Scientist: How does a small protein grip a site that mixes exposed strand backbone, which needs hydrogen-bond partners, with greasy and charged side chains? That is the problem this universal stress protein family member from Actinomycetes poses for a 72-residue minibinder.

The target is: MTVCVGYVRTGEGRAALGFAIRECTVRSDQLLVVVTEEVAATAEFAADLALAEASLRQRGVEVRTVGSDNNAASELIDLSYEDTTDLLVIGLRRRSPAGKLVMGSTSQQVLLAAGCPVTAVKAPVQPART

The starting binder is: GINIYLKEQKGLVFYLEIRAKGLIYKGTINYKDHWVGVEAPDGNYTQFTRIRDLSLDEIIEIIEELVRRYQR

A model of the two together, with the target as the first chain:
């Protein structure tokens, strides 16, 4: 079974990837990392991917990268309808002064359209909790 | 077990408090946009959108499974 994670920006993407790695250790799953070509070229992504591979190699979890040309949401949604896909994972950031979560267009599209459960991971930000 | 309480209803959206194993989760059933969601105590959130043709009992089963995923 496969866990898919969206890595659209480093902050949110790193948080989502951390959650997805933990999900894979509970289940002996393949991890697919959906990334735009622009972000895939960054040093931050390369480092985060290497850590994911190292974290999961001993458990026999295969880590694969899936590029998206235009829209990570479209690729994530398509993957969510594959029979092997058990979970999508995406990241959220807090942008509202009132502490409300503000979803980017990728997160909104995925949450509304995906064919499997979607976990939205809150990137670490706090002094405040509710 | 898992105990589920209705906290608030705003139109077709139902906000739930879910108590399981000493933890409190926040649930939402959204009949307007046809999804169910569970927020874990750490703020992580899981949503499932394919509830249009499901009974309330089936939606509750989904909520319980989502909570169980967080507890594993």
């Amino acid at each position: 079974m496969t866990v898919c994670v969206g890595y659209v920006r480093t902050g949110e993407g790193r948080a989502a990837l951390g959650f997805a790695i933990r999900e894979c250790t509970v289940r002996s799953d393949q991890l697919l990392v959906v990334v735009t070509e622009e972000v895939a070229a960054t040093a931050e992504f390369a480092a985060d991917l290497a850590l994911a591979e190292a974290s999961l190699r001993q458990r026999g979890v295969e880590v694969r990268t899936v590029g998206s040309d235009n829209n990570a949401a479209s690729e994530l949604i398509d993957l969510s309808y594959e029979d092997t896909t058990d979970l999508l994972v995406i990241g959220l950031r807090r942008r509202s002064p009132a502490g409300k979560l503000v979803m980017g267009s990728t997160s909104q599209q995925v949450l509304l359209a995906a064919g499997c459960p979607v976990t939205a991971v809150k990137a670490p930000v706090q002094p405040a909790r509710t | 077990g898992i105990n589920i309480y209705l906290k608030e209803q705003k139109g077709l959206v139902f906000y739930l408090e879910i108590r399981a194993k000493g933890l409190i989760y926040k649930g939402t059933i959204n009949y307007k946009d046809h999804w169910v969601g569970v927020e874990a105590p750490d703020g992580n959130y899981t949503q499932f959108t394919r509830i249009r043709d499901l009974s309330l009992d089936e939606i509750i089963e989904i909520i319980e499974e989502l909570v169980r995923r967080y507890q594993r």

Colleague: The structures and binding effects here are computed, and only experiments could confirm them. Each trial is compared with the template, the best design so far.

Scientist: Binder Y70, on the helix, rests against target F19. What does Y70F do?

Colleague: The calculation is indifferent, so Y70 stays. Phenylalanine also meets F19, suggesting the hydroxyl adds little.

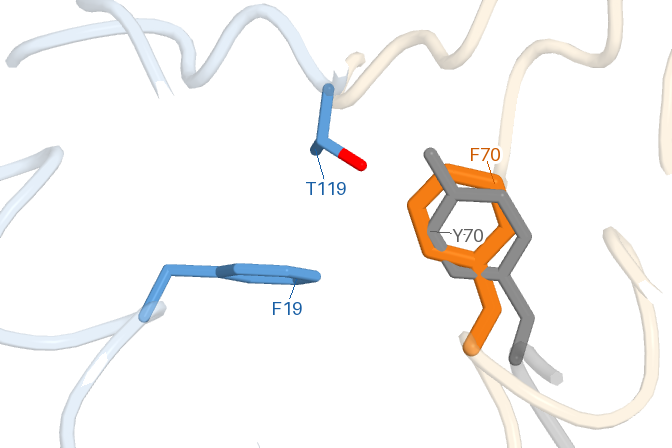
Y70F near target F19 and T119, with the old side chain gray, the new one orange and target residues blue. Here and below, any dashes link polar atoms that lie close in one sampled model; the text counts only contacts that most of the models share.

Scientist: T46, on the binder's fifth strand, touches target V118 and T119 and hydrogen-bonds to T119. What about T46Q?

Colleague: It is disfavored, and no reliable pose emerges. Glutamine may be too long to reproduce threonine's close hydrogen bond.

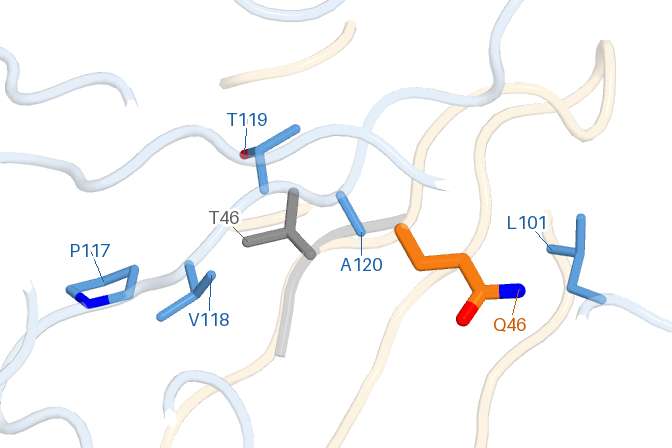
T46Q laid onto the template's pose, with target V118 and T119.

Scientist: Next door, binder Q47 lies against target L111, bonds to its backbone, and pairs backbones with V118. And Q47W?

Colleague: The calculation disfavors it. The binder's placement becomes uncertain, perhaps because a bulky indole cannot replace the amide's hydrogen bond.

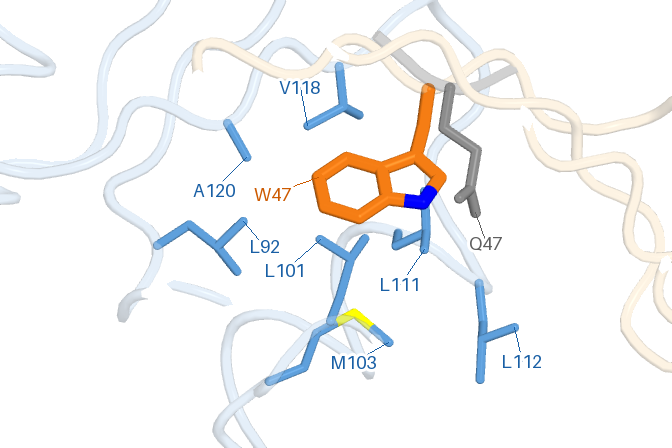
Q47W among target L92, L111 and V118.

Scientist: L66, on the binder's helix, has no consistent target contact. How does L66F fare?

Colleague: It is favored and becomes the template. The ring reaches target P117, probably adding nonpolar contact beyond leucine's reach. Aromatic faces often sit well against proline.

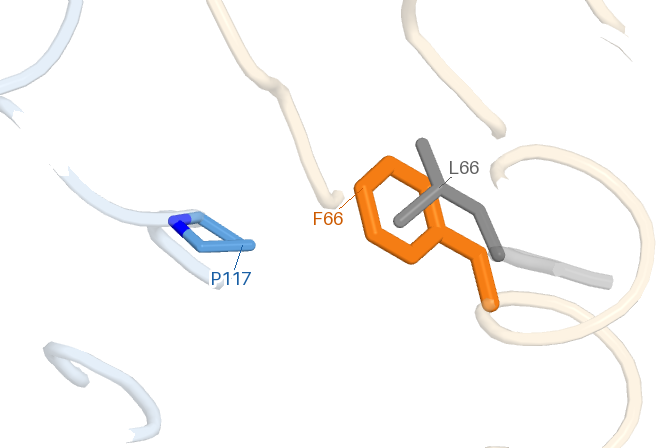
L66F beside target P117.

Scientist: Binder F48, on the strand, covers target C116 and P117. What happens with F48Y?

Colleague: This trial is disfavored. The binder shifts, with Y48 meeting target L111 and A120 and pairing backbones with V118. Binder E39 gains a salt bridge to target K122, but binder Y45 loses its backbone bond to target A120. The altered strand pairing may be the cost, though the contacts don't explain why it moves.

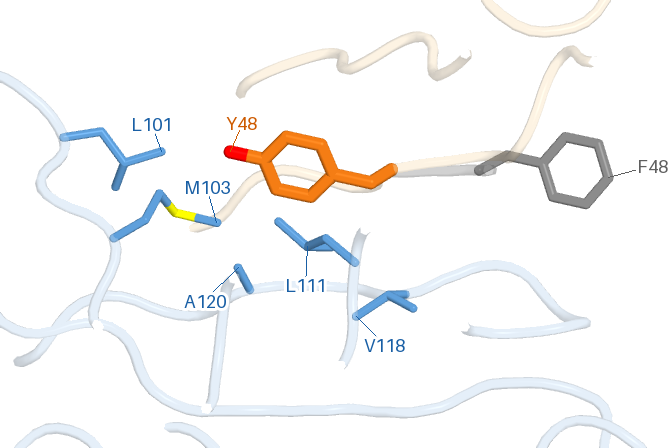
F48Y with the old binder laid onto the new pose, near target L111, V118 and A120.

Scientist: And F48N, replacing that same ring over target C116 and P117?

Colleague: That is strongly disfavored. No dependable pose results, and a small polar amide probably cannot supply the ring's packing.

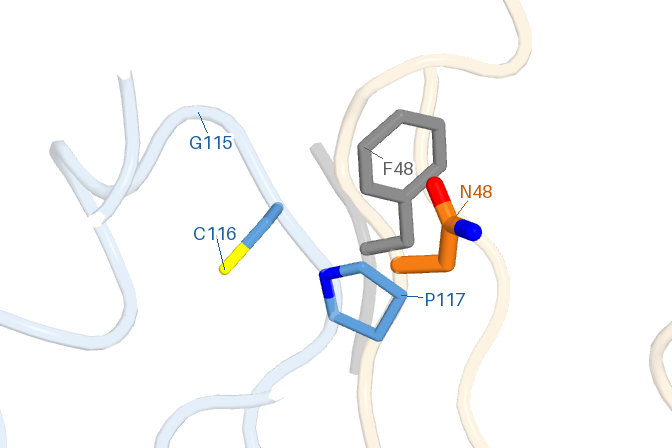
F48N with target G115, C116 and P117.

Scientist: Binder T46 still touches and hydrogen-bonds to target T119. What of T46V?

Colleague: The calculation disfavors it heavily and leaves the pose unresolved. Valine has nearly threonine's shape but carries a methyl in place of the hydroxyl, which points to the hydrogen bond as the important feature.

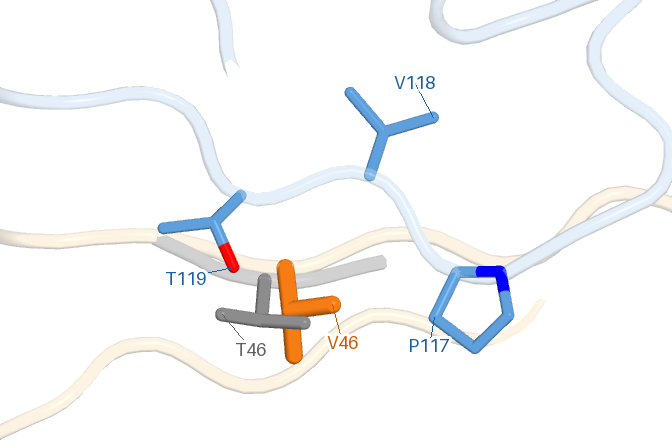
T46V with target P117, V118 and T119.

Scientist: Suppose F48D and Y70Q come together, replacing the binder's rings on target C116 and P117, and on F19.

Colleague: The pair is disfavored. D48 keeps only P117, Q70 just grazes target F19 and T119, and binder E65 loses a salt bridge to target R27. Reduced nonpolar packing is plausible, but the blame can't be divided.

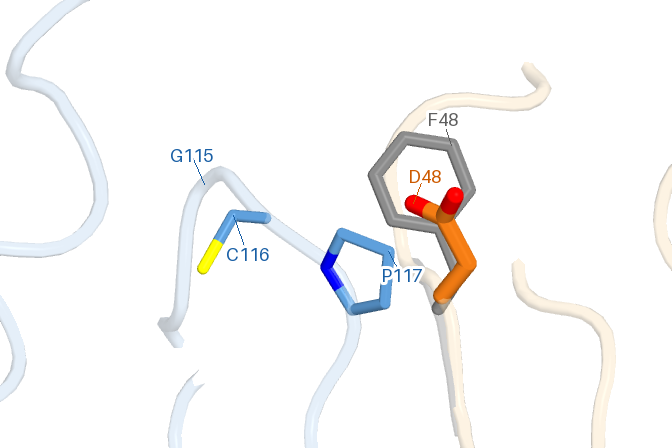
F48D near target G115, C116 and P117.

Scientist: In the loop after the strand, binder T49 hydrogen-bonds to the backbone of target A114. How does T49N compare?

Colleague: The calculation favors it, so it joins L66F in the template. Asparagine bonds to the backbones of both target L111 and A114, which likely anchors the loop better. Packing against L111 also passes from binder Q47 to Y45.

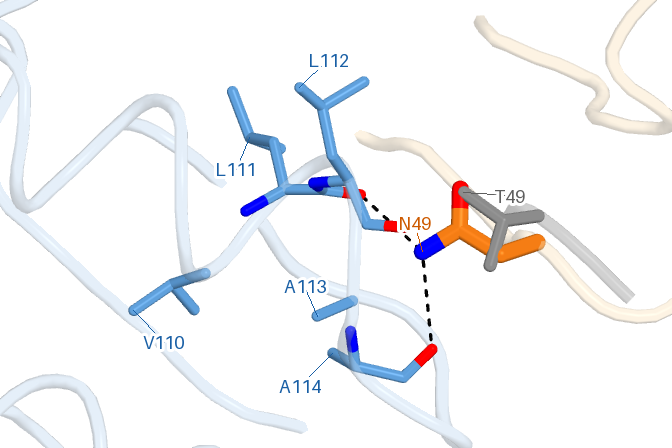
T49N beside target L111 and A114.

Scientist: Binder N44 touches target V121 and bonds to K122's backbone, while binder T46 meets target V118 and T119. What do N44Y and T46W do together?

Colleague: They are strongly disfavored, with no trustworthy pose. Two large rings may crowd the paired strands and remove hydrogen bonds, though neither mutation is tested alone.

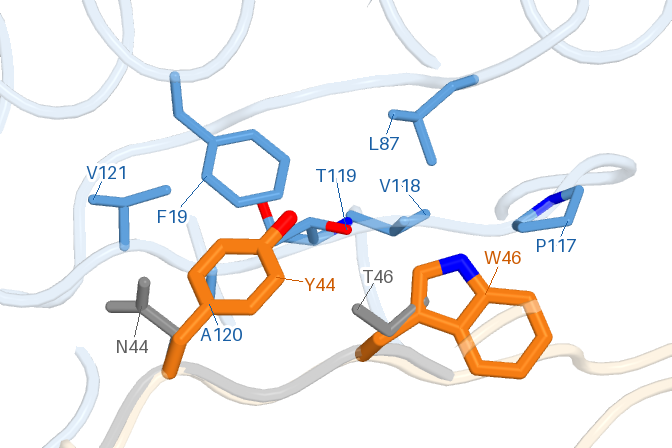
N44Y and T46W laid onto the template's pose, with target V118, T119 and V121.

Scientist: Binder R69, on the helix, lies against target E23 and the similarly positive R27, and binder F48 covers target C116 and P117. What about F48Y with R69M?

Colleague: This pair is strongly favored, and both enter the template. Y48 keeps the ring's contacts, while M69 settles against target F19 and E23. Methionine plausibly relieves charge repulsion and adds nonpolar packing, but this trial alone can't assign credit.

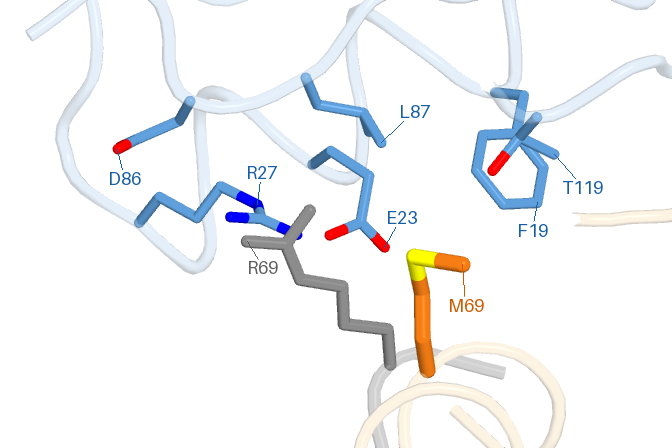
R69M among target F19, E23 and R27.

Scientist: Binder Y45 touches target L111 and pairs backbones with A120, while binder Y70 now lacks a stable contact. And Y45L with Y70L?

Colleague: The result is about level, so the template stands. L45 keeps the backbone bond and meets target L92, L111 and A120, while L70 reaches target F19. Leucine seems an adequate substitute in this combination, although added contacts bring no clear gain.

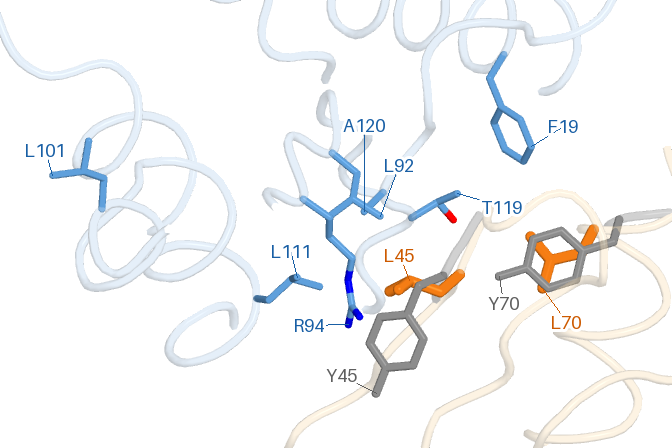
Y45L and Y70L with target F19, L92, L111 and A120.

Scientist: Binder D42, in a loop, hydrogen-bonds through its backbone to target K122. What does D42Q change?

Colleague: The calculation has no real preference, and D42 stays. Glutamine only brushes K122, while binder Y70 regains target F19. The loop bond may be minor, or its loss offset.

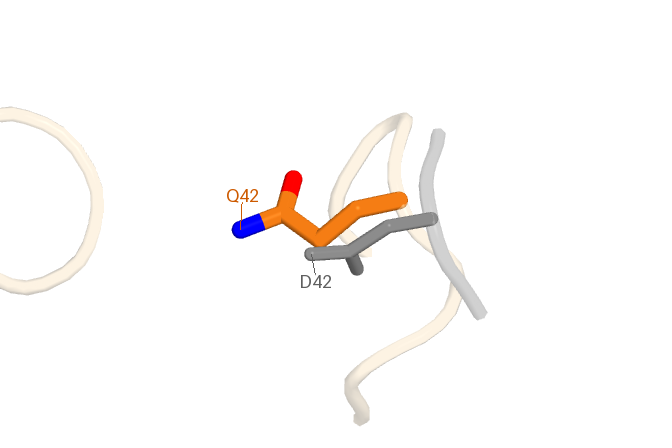
D42Q, with no target residue close enough to be drawn.

Scientist: Binder Y48 sits on target C116 and P117. What if Y48F restores phenylalanine?

Colleague: It is neither favored nor disfavored, so Y48 remains. Both rings make the same contacts here. The hydroxyl therefore seems dispensable, which points to R69M as the source of that pair's gain.

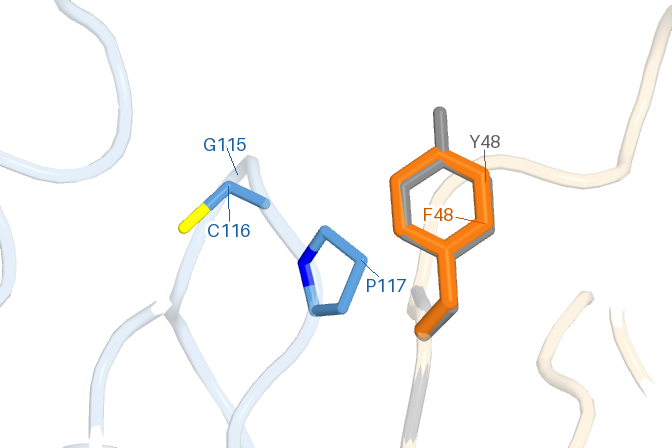
Y48F with target G115, C116 and P117.

Scientist: Binder T46 touches and bonds to target T119, and binder loop residue R50 touches target G115 and bonds to its backbone. How about T46I with R50Q?

Colleague: The calculation strongly disfavors them. I46 contacts target P117, V118 and T119, and Q50 still touches G115, but both hydrogen bonds disappear. New bonds from binder Y45 and Y70 to target T119 apparently don't compensate. This fits the T46V result, though R50Q may contribute.

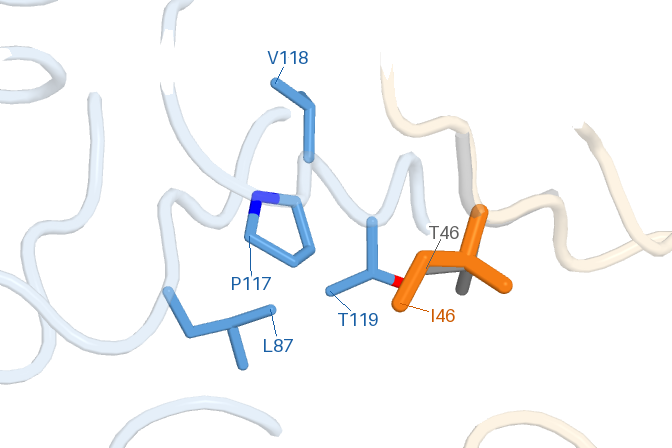
T46I near target P117, V118 and T119.

Scientist: What about Y45T, where the binder's tyrosine leans on target L111 and pairs backbones with A120?

Colleague: It comes out disfavored. The backbone bond survives but the L111 contact goes, even as binder Y70 picks up target F19. Threonine is probably too short to cover what tyrosine or leucine can.

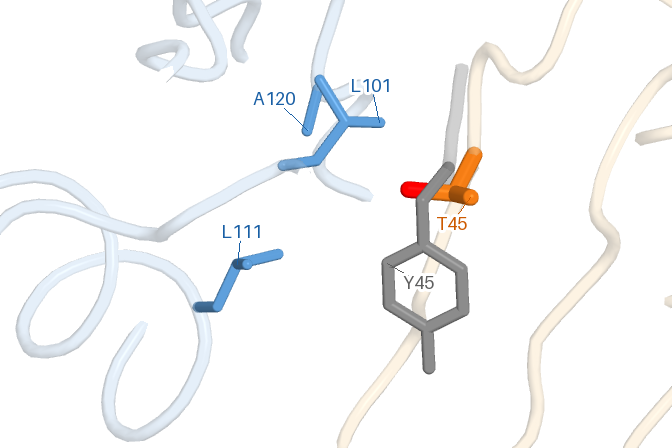
Y45T with target L101, L111 and A120.

Scientist: Which design is best overall?

Colleague: The one carrying F48Y, T49N, L66F and R69M. It is strongly favored over the start, with a confidently predicted interface.

Its sequence is: GINIYLKEQKGLVFYLEIRAKGLIYKGTINYKDHWVGVEAPDGNYTQYNRIRDLSLDEIIEIIEEFVRMYQR

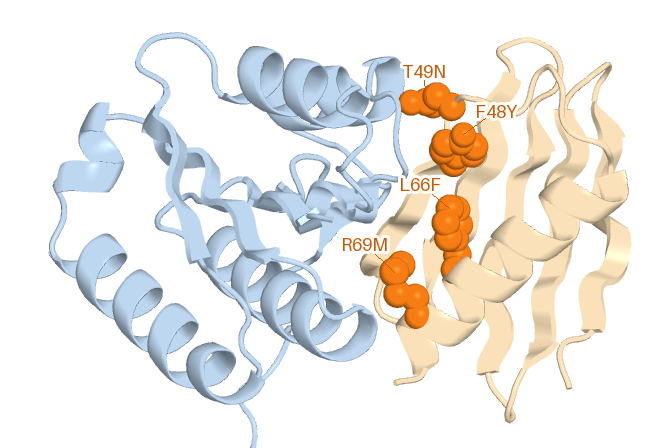
The final complex, with the target pale blue, the binder pale orange and side chains that differ from the start as orange spheres.

Scientist: So what does this target want from a binder?

Colleague: The predictions favor a strand paired with the backbone of target V118 and A120, supported by well-placed polar side chains. Binder T46, bonding to target T119, is the clearest case. Binder Q47 and N49 supply amides to the target backbone around L111 and A114. Binder N44 and R50 also bond to backbone, though neither is varied alone.

Around that strand, the predictions favor nonpolar cover from the binder: tyrosine or leucine at 45 for target L111, aromatic rings at 48 and 66 for target P117, and methionine at 69 for target F19. Binder positions 42 and 70 look more tolerant. They argue against losing the hydroxyl at 46, tryptophan at 47, small polar residues at 45 or 48, and a positive charge at 69 beside target R27.